Engineer: An arginine stands out among the nonpolar helical side chains at this site on a GYD domain-containing protein from Trebonia sp. The target is: MSTYLYHLVQTPATLAKLIAAPEDRRQTIEPIYKAVGGSVLGFWYGVGGTDVYVLGDLPDDVVATALATRVTSSGAFSSVTTTKLLTVADMLTALGGSAATAAYRAPGEPA

The starting nanobody, numbered sequentially rather than by an antibody scheme, is: DVQLQASGGGSVQAGGSLRLSCVASQNVDRFLLLGWYRQVPGSQRERVALIVLDGVKYAGSVEGRFTISRDNAKNSIYLQMNNLKPEDSAVYYCRADLWFSYWGQGTQVTVSS

In silico complex, binder last:
Amino acid sequence: MSTYLYHLVQTPATLAKLIAAPEDRRQTIEPIYKAVGGSVLGFWYGVGGTDVYVLGDLPDDVVATALATRVTSSGAFSSVTTTKLLTVADMLTALGGSAATAAYRAPGEPA
Amino acid sequence: DVQLQASGGGSVQAGGSLRLSCVASQNVDRFLLLGWYRQVPGSQRERVALIVLDGVKYAGSVEGRFTISRDNAKNSIYLQMNNLKPEDSAVYYCRADLWFSYWGQGTQVTVSS
Repeated sequence: MSTYLYHLVQTPATLAKLIAAPEDRRQTIEPIYKAVGGSVLGFWYGVGGTDVYVLGDLPDDVVATALATRVTSSGAFSSVTTTKLLTVADMLTALGGSAATAAYRAPGEPA
Repeated sequence: DVQLQASGGGSVQAGGSLRLSCVASQNVDRFLLLGWYRQVPGSQRERVALIVLDGVKYAGSVEGRFTISRDNAKNSIYLQMNNLKPEDSAVYYCRADLWFSYWGQGTQVTVSS
């Protein structure tokens, strides 16, 4: 289980459809996340309405990519970006690993 | 645009079986979500079965009796309904989502005691 942020840029055609028939897009995607064992943590629009941000938990990178590629193939977005996020605990663990690799640089190298 | 054509409804006695079919105008692997919903007059549509990638979810009232499946070669999704009960009588709608939801026209299922 990992946390992913999607950034999606809506096309003019997608915006035209939503103006003609407004709907709650968060409610539409929540069953998709639940069916794969994930959950939606947040759903936002950027001011201006073209940007969509979806934060959620998904089982792994393969599931996250499978959803992103299908969304991309829909033609509803001009851009779909997936960012895998680290927790604070993950980052602290990585910094401990960086301390171990810093010792690898030590001999004769100025700091 | 996506078109969905539902079929396979009919009348059966309690304990019987039916197989619903829904033919999509596109390959069904492209969709984020494939599903079957049902509606009794005067009620909201209710979820019966969903398939998302390899994830499958059923309503508790149909679990163990109904099976959703897909056939990419035929651009089709199916609902196999076994051990039917009178409370399963409804109009059944198939659903497929790209980003937006697309719905079939519905097929009537009637189960008599």

Analyst: All structures and binding outcomes here are computed estimates, not measurements. Each step is compared with the parent, the best design so far.

Engineer: First come L32S, L53E and W99K. Binder L32 meets target I32, R70 and V71; L53 meets V63, A66, L67 and R70; W99 contacts R25, I29, A76 and F77. Does the predicted hold differ?

Analyst: Yes, it loosens greatly, and no reliable placement emerges. Polar replacements probably suit these greasy surfaces poorly, though no single change can be blamed.

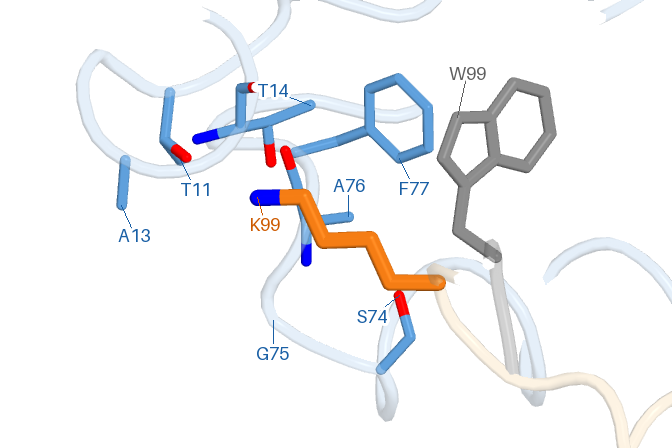
W99K overlaid on the parent's pose near target A76 and F77, with the old side chain gray, the new orange and the target blue. These views use one predicted model apiece and draw its polar contacts as dashes; the discussion ignores those that don't recur across predictions.

Engineer: In CDR1, R30 hydrogen-bonds to the backbone of target S73. What does R30Q do to the modelled complex?

Analyst: It weakens it sharply. Glutamine only grazes target R70 and S73, and binder D29 loses its backbone hydrogen bond to R70. Losing both links may unsettle this loop.

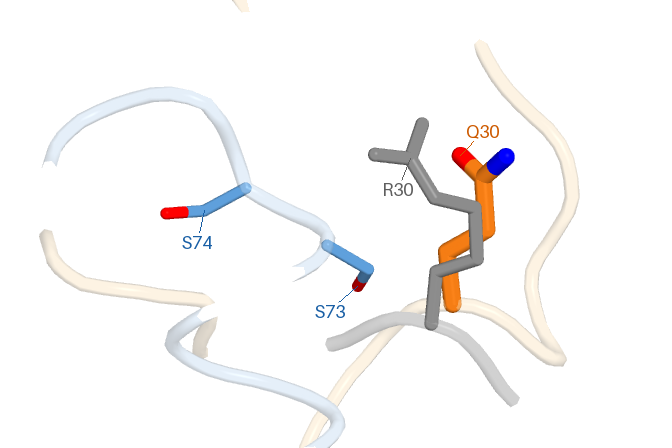
R30Q beside target S73 and S74.

Engineer: Binder F31 skims target R70, and F100 rests on T14, K17 and L18. Do F31P and F100D raise predicted binding?

Analyst: They lower it drastically, leaving the pose uncertain. Proline may distort CDR1, or aspartate may be a poor cover for target L18.

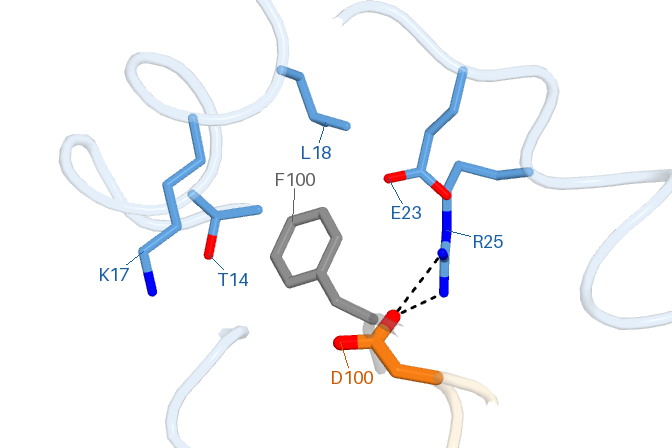
F100D near target T14, K17 and L18.

Engineer: G55 in CDR2 just brushes target A35. With G55P, is the computed grip any different?

Analyst: Yes, far weaker, with no dependable docking. Proline's ring restricts the backbone, possibly in a way this turn cannot accept.

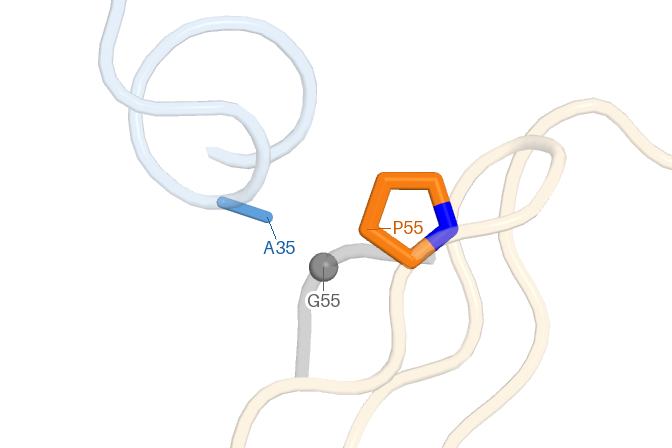
G55P beside target A35.

Engineer: Binder V52 nestles against target I32, A35 and V36. How does V52I affect predicted strength?

Analyst: It cuts it severely, and the model cannot settle on a pose. Isoleucine adds only one carbon, so I suspect a very snug space.

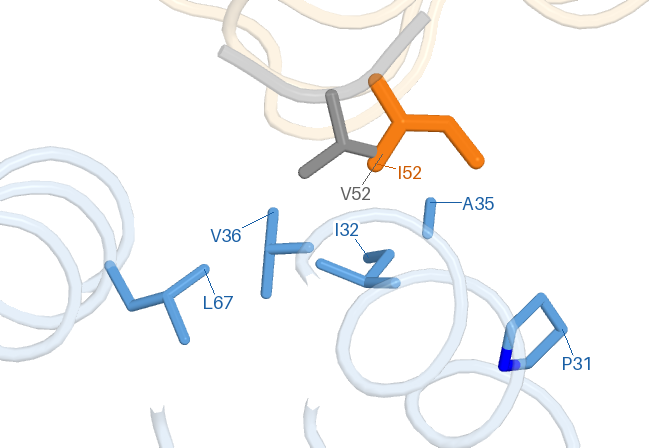
V52I among target I32, A35 and V36.

Engineer: Next are R30T, G55F and L98D. R30 bonds to target S73, G55 brushes A35, and L98 leans on S74. Does expected binding rise?

Analyst: It does, greatly, and this becomes the parent. F55 covers target A35, V36 and V63, D98 stays against S74, and T30 makes only slight contact. Binder W99 also reaches target F43 and V52. The newly covered nonpolar patch plausibly helps, but the changes share the credit. R30's hydrogen bond is dispensable in this combination.

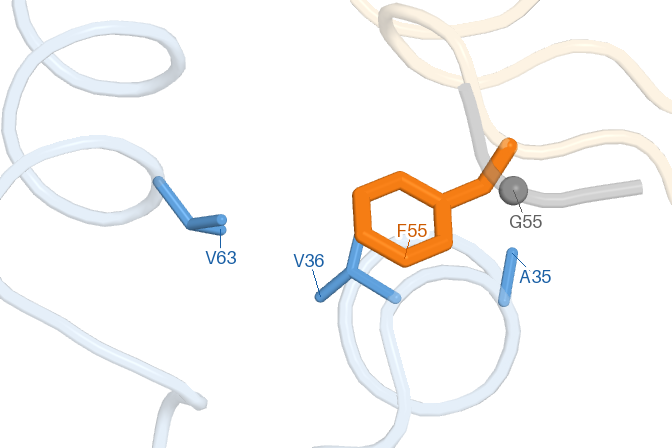
G55F with target A35, V36 and V63.

Engineer: F100 in CDR3 lies over target T14, K17 and L18. Does F100A alter the predicted hold?

Analyst: Yes, it falls steeply, and no trustworthy pose remains. A methyl group probably leaves bare the surface that the ring covers.

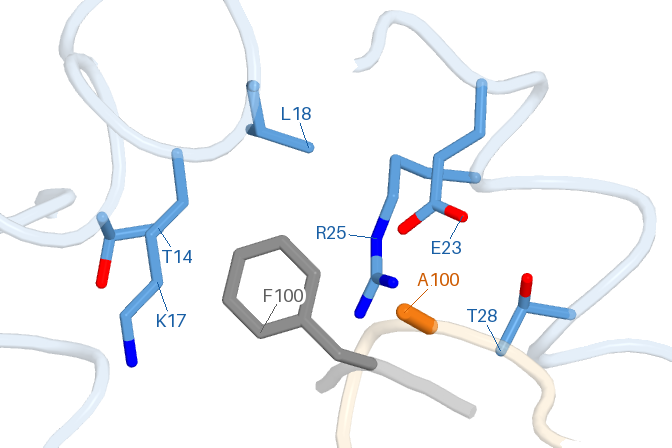
F100A near target T14, K17 and L18.

Engineer: Binder D29 makes a backbone hydrogen bond to target R70, and K57 rests on A35. What do D29N and K57R do to the modelled complex?

Analyst: They strengthen it, and both carry forward. N29 keeps that bond and adds another to R70, while R57 keeps its contact and hydrogen-bonds to the A35 backbone. Arginine's long, donor-rich side chain suits a carbonyl near a helix end, though either change could be responsible.

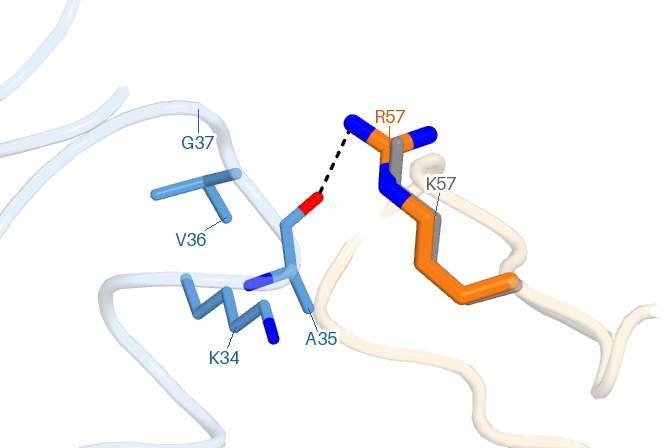
K57R near target A35, V36 and G37.

Engineer: Now L32W, V52Y and F100L. Binder L32 touches target I32, L67 and V71; V52 touches I32, A35 and V36; F100 touches T14, K17 and L18. Does predicted binding go up?

Analyst: No, far down. W32 loses target L67, Y52 trades V36 for P31, and L100 loses T14. Binder R70 also nears target R70, a like charge. The larger rings may shift the whole nanobody.

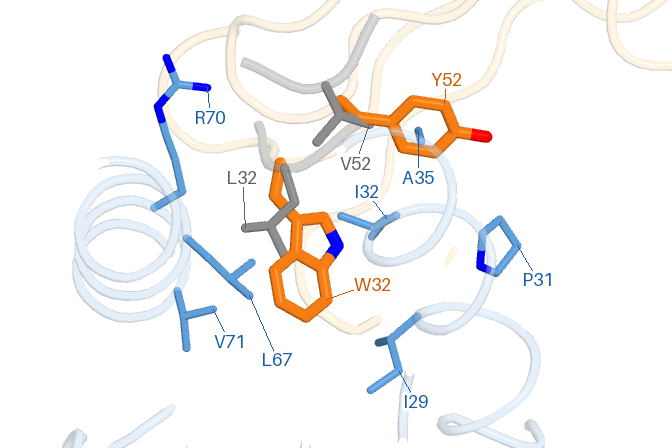
L32W and V52Y around target P31, I32, A35 and V71.

Engineer: L53 in CDR2 sits against target V63, A66, L67 and R70. Does L53W change the computed grip?

Analyst: Yes, it loses a great deal. Tryptophan meets target V36 instead of V63, binder N29 loses its bonds to R70, and binder L32 leaves L67. The bulk seems to displace neighbouring CDR1.

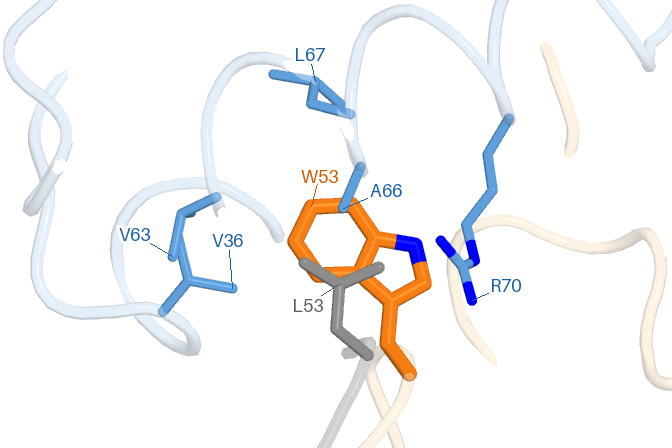
W53 from L53W among target V36, A66, L67 and R70.

Engineer: Binder F31 only skims target R70. What is F31W predicted to do to the complex?

Analyst: Weaken it. Tryptophan also just skims R70, and despite gains elsewhere, N29's bonds to R70 and binder L32's contact with L67 disappear. The effect is probably indirect, through loop shape.

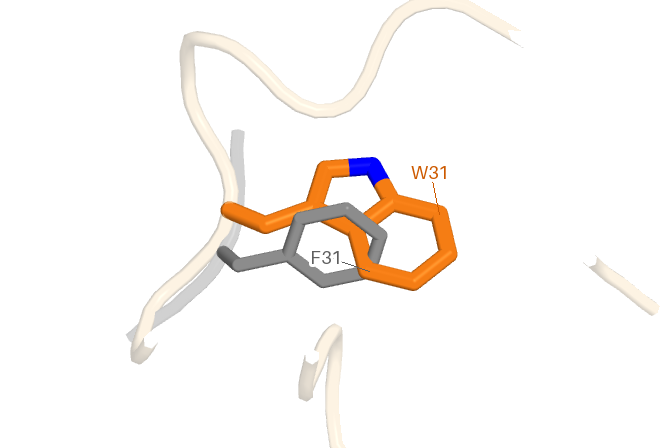
F31W, with no target residue close enough to draw.

Engineer: Binder V52 contacts target I32, A35 and V36, and D98 contacts S74. Do V52N and D98A raise modelled binding?

Analyst: No, it drops heavily. N52 hydrogen-bonds to the target I32 backbone and touches V36, while A98 leaves S74. A new hydrogen bond may not repay the lost close contacts.

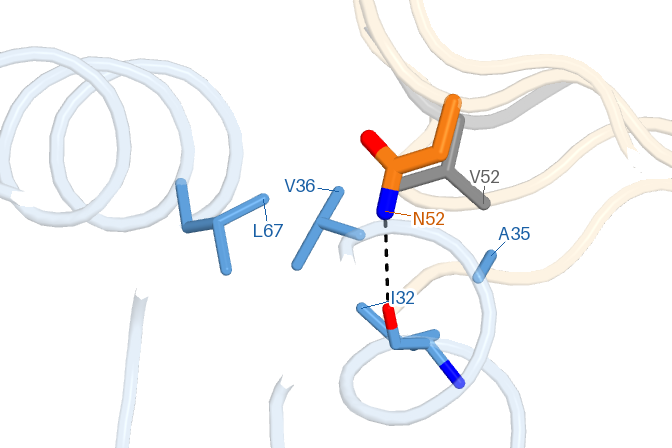
V52N beside target I32, A35 and V36.

Engineer: Binder F31, R95 and Y102 lightly touch target R70, T28 and K17, respectively. With F31P, R95Y and Y102G, does the expected hold differ?

Analyst: Yes, it is much poorer, with no credible placement. Such faint contacts don't explain that; these residues may support the loops themselves.

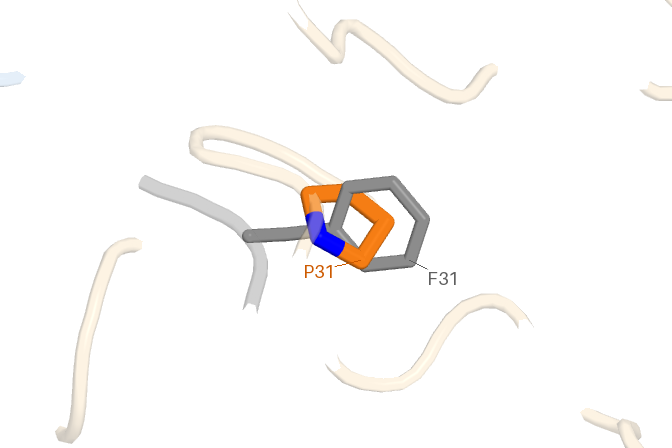
F31P, with no target residue near enough to show.

Engineer: Binder F55 lies on target V36 and V63. What does F55S do to predicted strength?

Analyst: It reduces it sharply. Serine merely grazes target A35 and V36, binder L53 loses V63, and binder R70 approaches target R70. This isolated change suggests that the ring is an anchor.

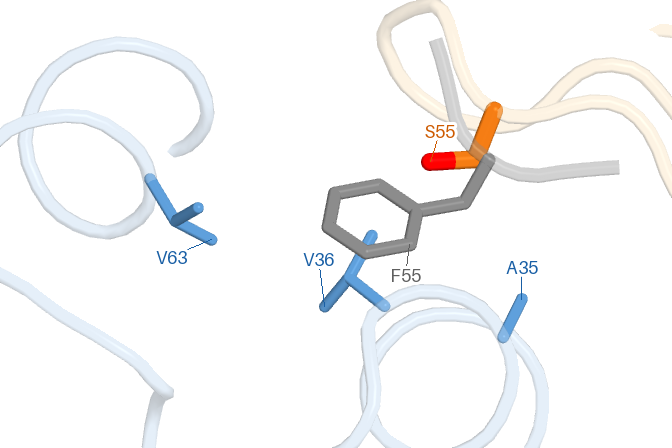
F55S near target A35, V36 and V63.

Engineer: Binder L53 meets target V63, A66, L67 and R70, and F100 meets T14, K17 and L18. Do L53M and F100W improve computed binding?

Analyst: They lower it. W100 adds target R25, but M53 misses V63, and binder W99 loses target F43 and V52. Extra reach at one spot may cost fit next door.

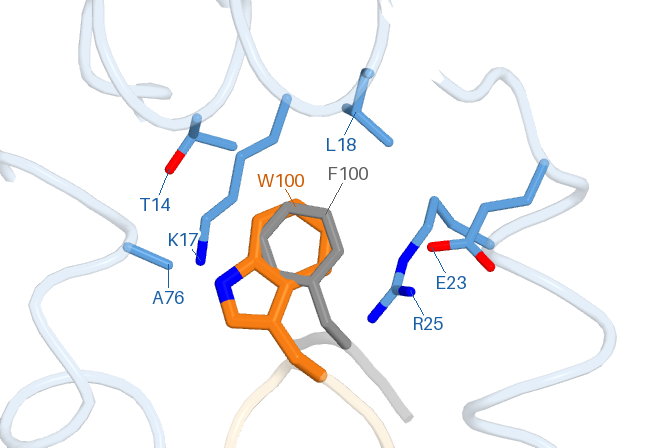
F100W with target T14, K17, L18 and R25.

Engineer: Consider R57G, D98T and Y102L. Binder R57 bonds to and rests on target A35, D98 touches S74, and Y102 brushes K17. Is the predicted grip different?

Analyst: Yes, weaker. G57 and L102 make no lasting contact, T98 hardly reaches S74, and binder W99 loses target V52. Small losses around the rim probably add up.

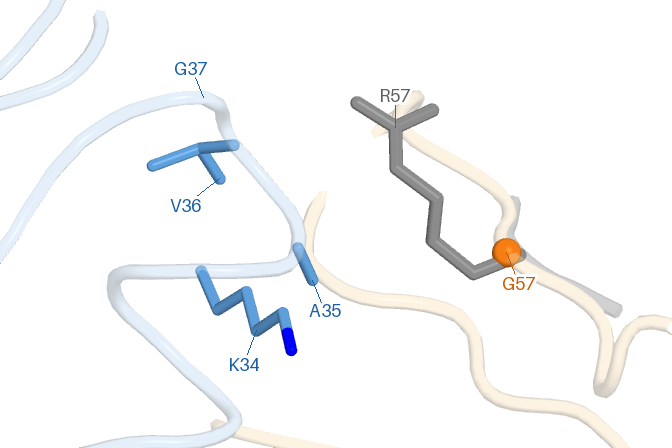
R57G near target A35 and G37.

Engineer: Binder F55 covers target V36 and V63, while R57 bonds to A35. What do F55W and R57L do to the modelled complex?

Analyst: They weaken it. W55 covers A35, V36 and V63, but leucine cannot supply the hydrogen bond, and binder R47 nears the likewise positive target K34. The lost bond is a plausible cause, though tryptophan isn't cleared.

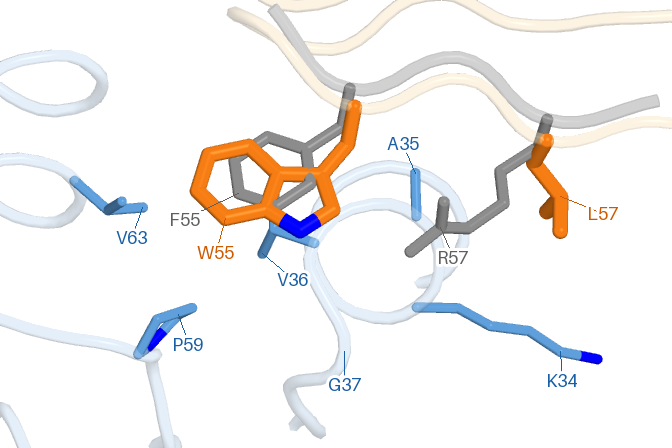
F55W and R57L around target A35, V36 and V63.

Engineer: L33 in CDR1 presses on target P31 and I32. Does L33G raise predicted binding?

Analyst: It does, and the change is kept. Glycine only grazes I32, but binder L50 now meets target P31, and F55 meets A35. Removing the side chain may let CDR2 settle closer.

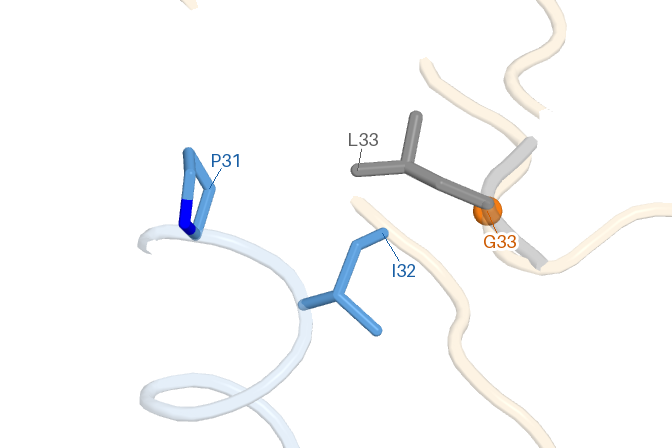
L33G beside target P31 and I32.

Engineer: Which design comes out best overall?

Analyst: That last one, carrying D29N, R30T, L33G, G55F, K57R and L98D. It has a confidently modelled interface and is predicted to bind far better than the start: DVQLQASGGGSVQAGGSLRLSCVASQNVNTFLGLGWYRQVPGSQRERVALIVLDFVRYAGSVEGRFTISRDNAKNSIYLQMNNLKPEDSAVYYCRADDWFSYWGQGTQVTVSS

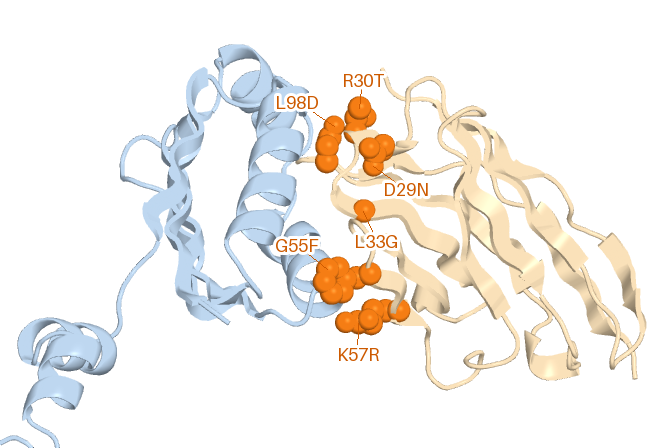
The final complex, with the target pale blue, the binder pale orange and side chains that differ from the start as orange spheres.

Engineer: So what does this target want from a binder?

Analyst: The predictions favor closely fitted nonpolar side chains. On the binder, that means valine at 52 against target I32, A35 and V36, leucines at 32 and 53 around L67, and phenylalanine at 55 over V36 and V63. In CDR3, they favor F100 over target T14, K17 and L18, with W99 against R25, I29, F43 and F77, although W99 is never changed alone.

At the rim, they favor N29 bonding to target R70 and R57 to the A35 backbone, supported only as a pair. Glycine is preferred to leucine at 33. Avoid extra bulk at binder 31, 52 and 53, small or polar replacements for the aromatic anchors, proline at 55 and probably 31, and shifts that bring positive charges together.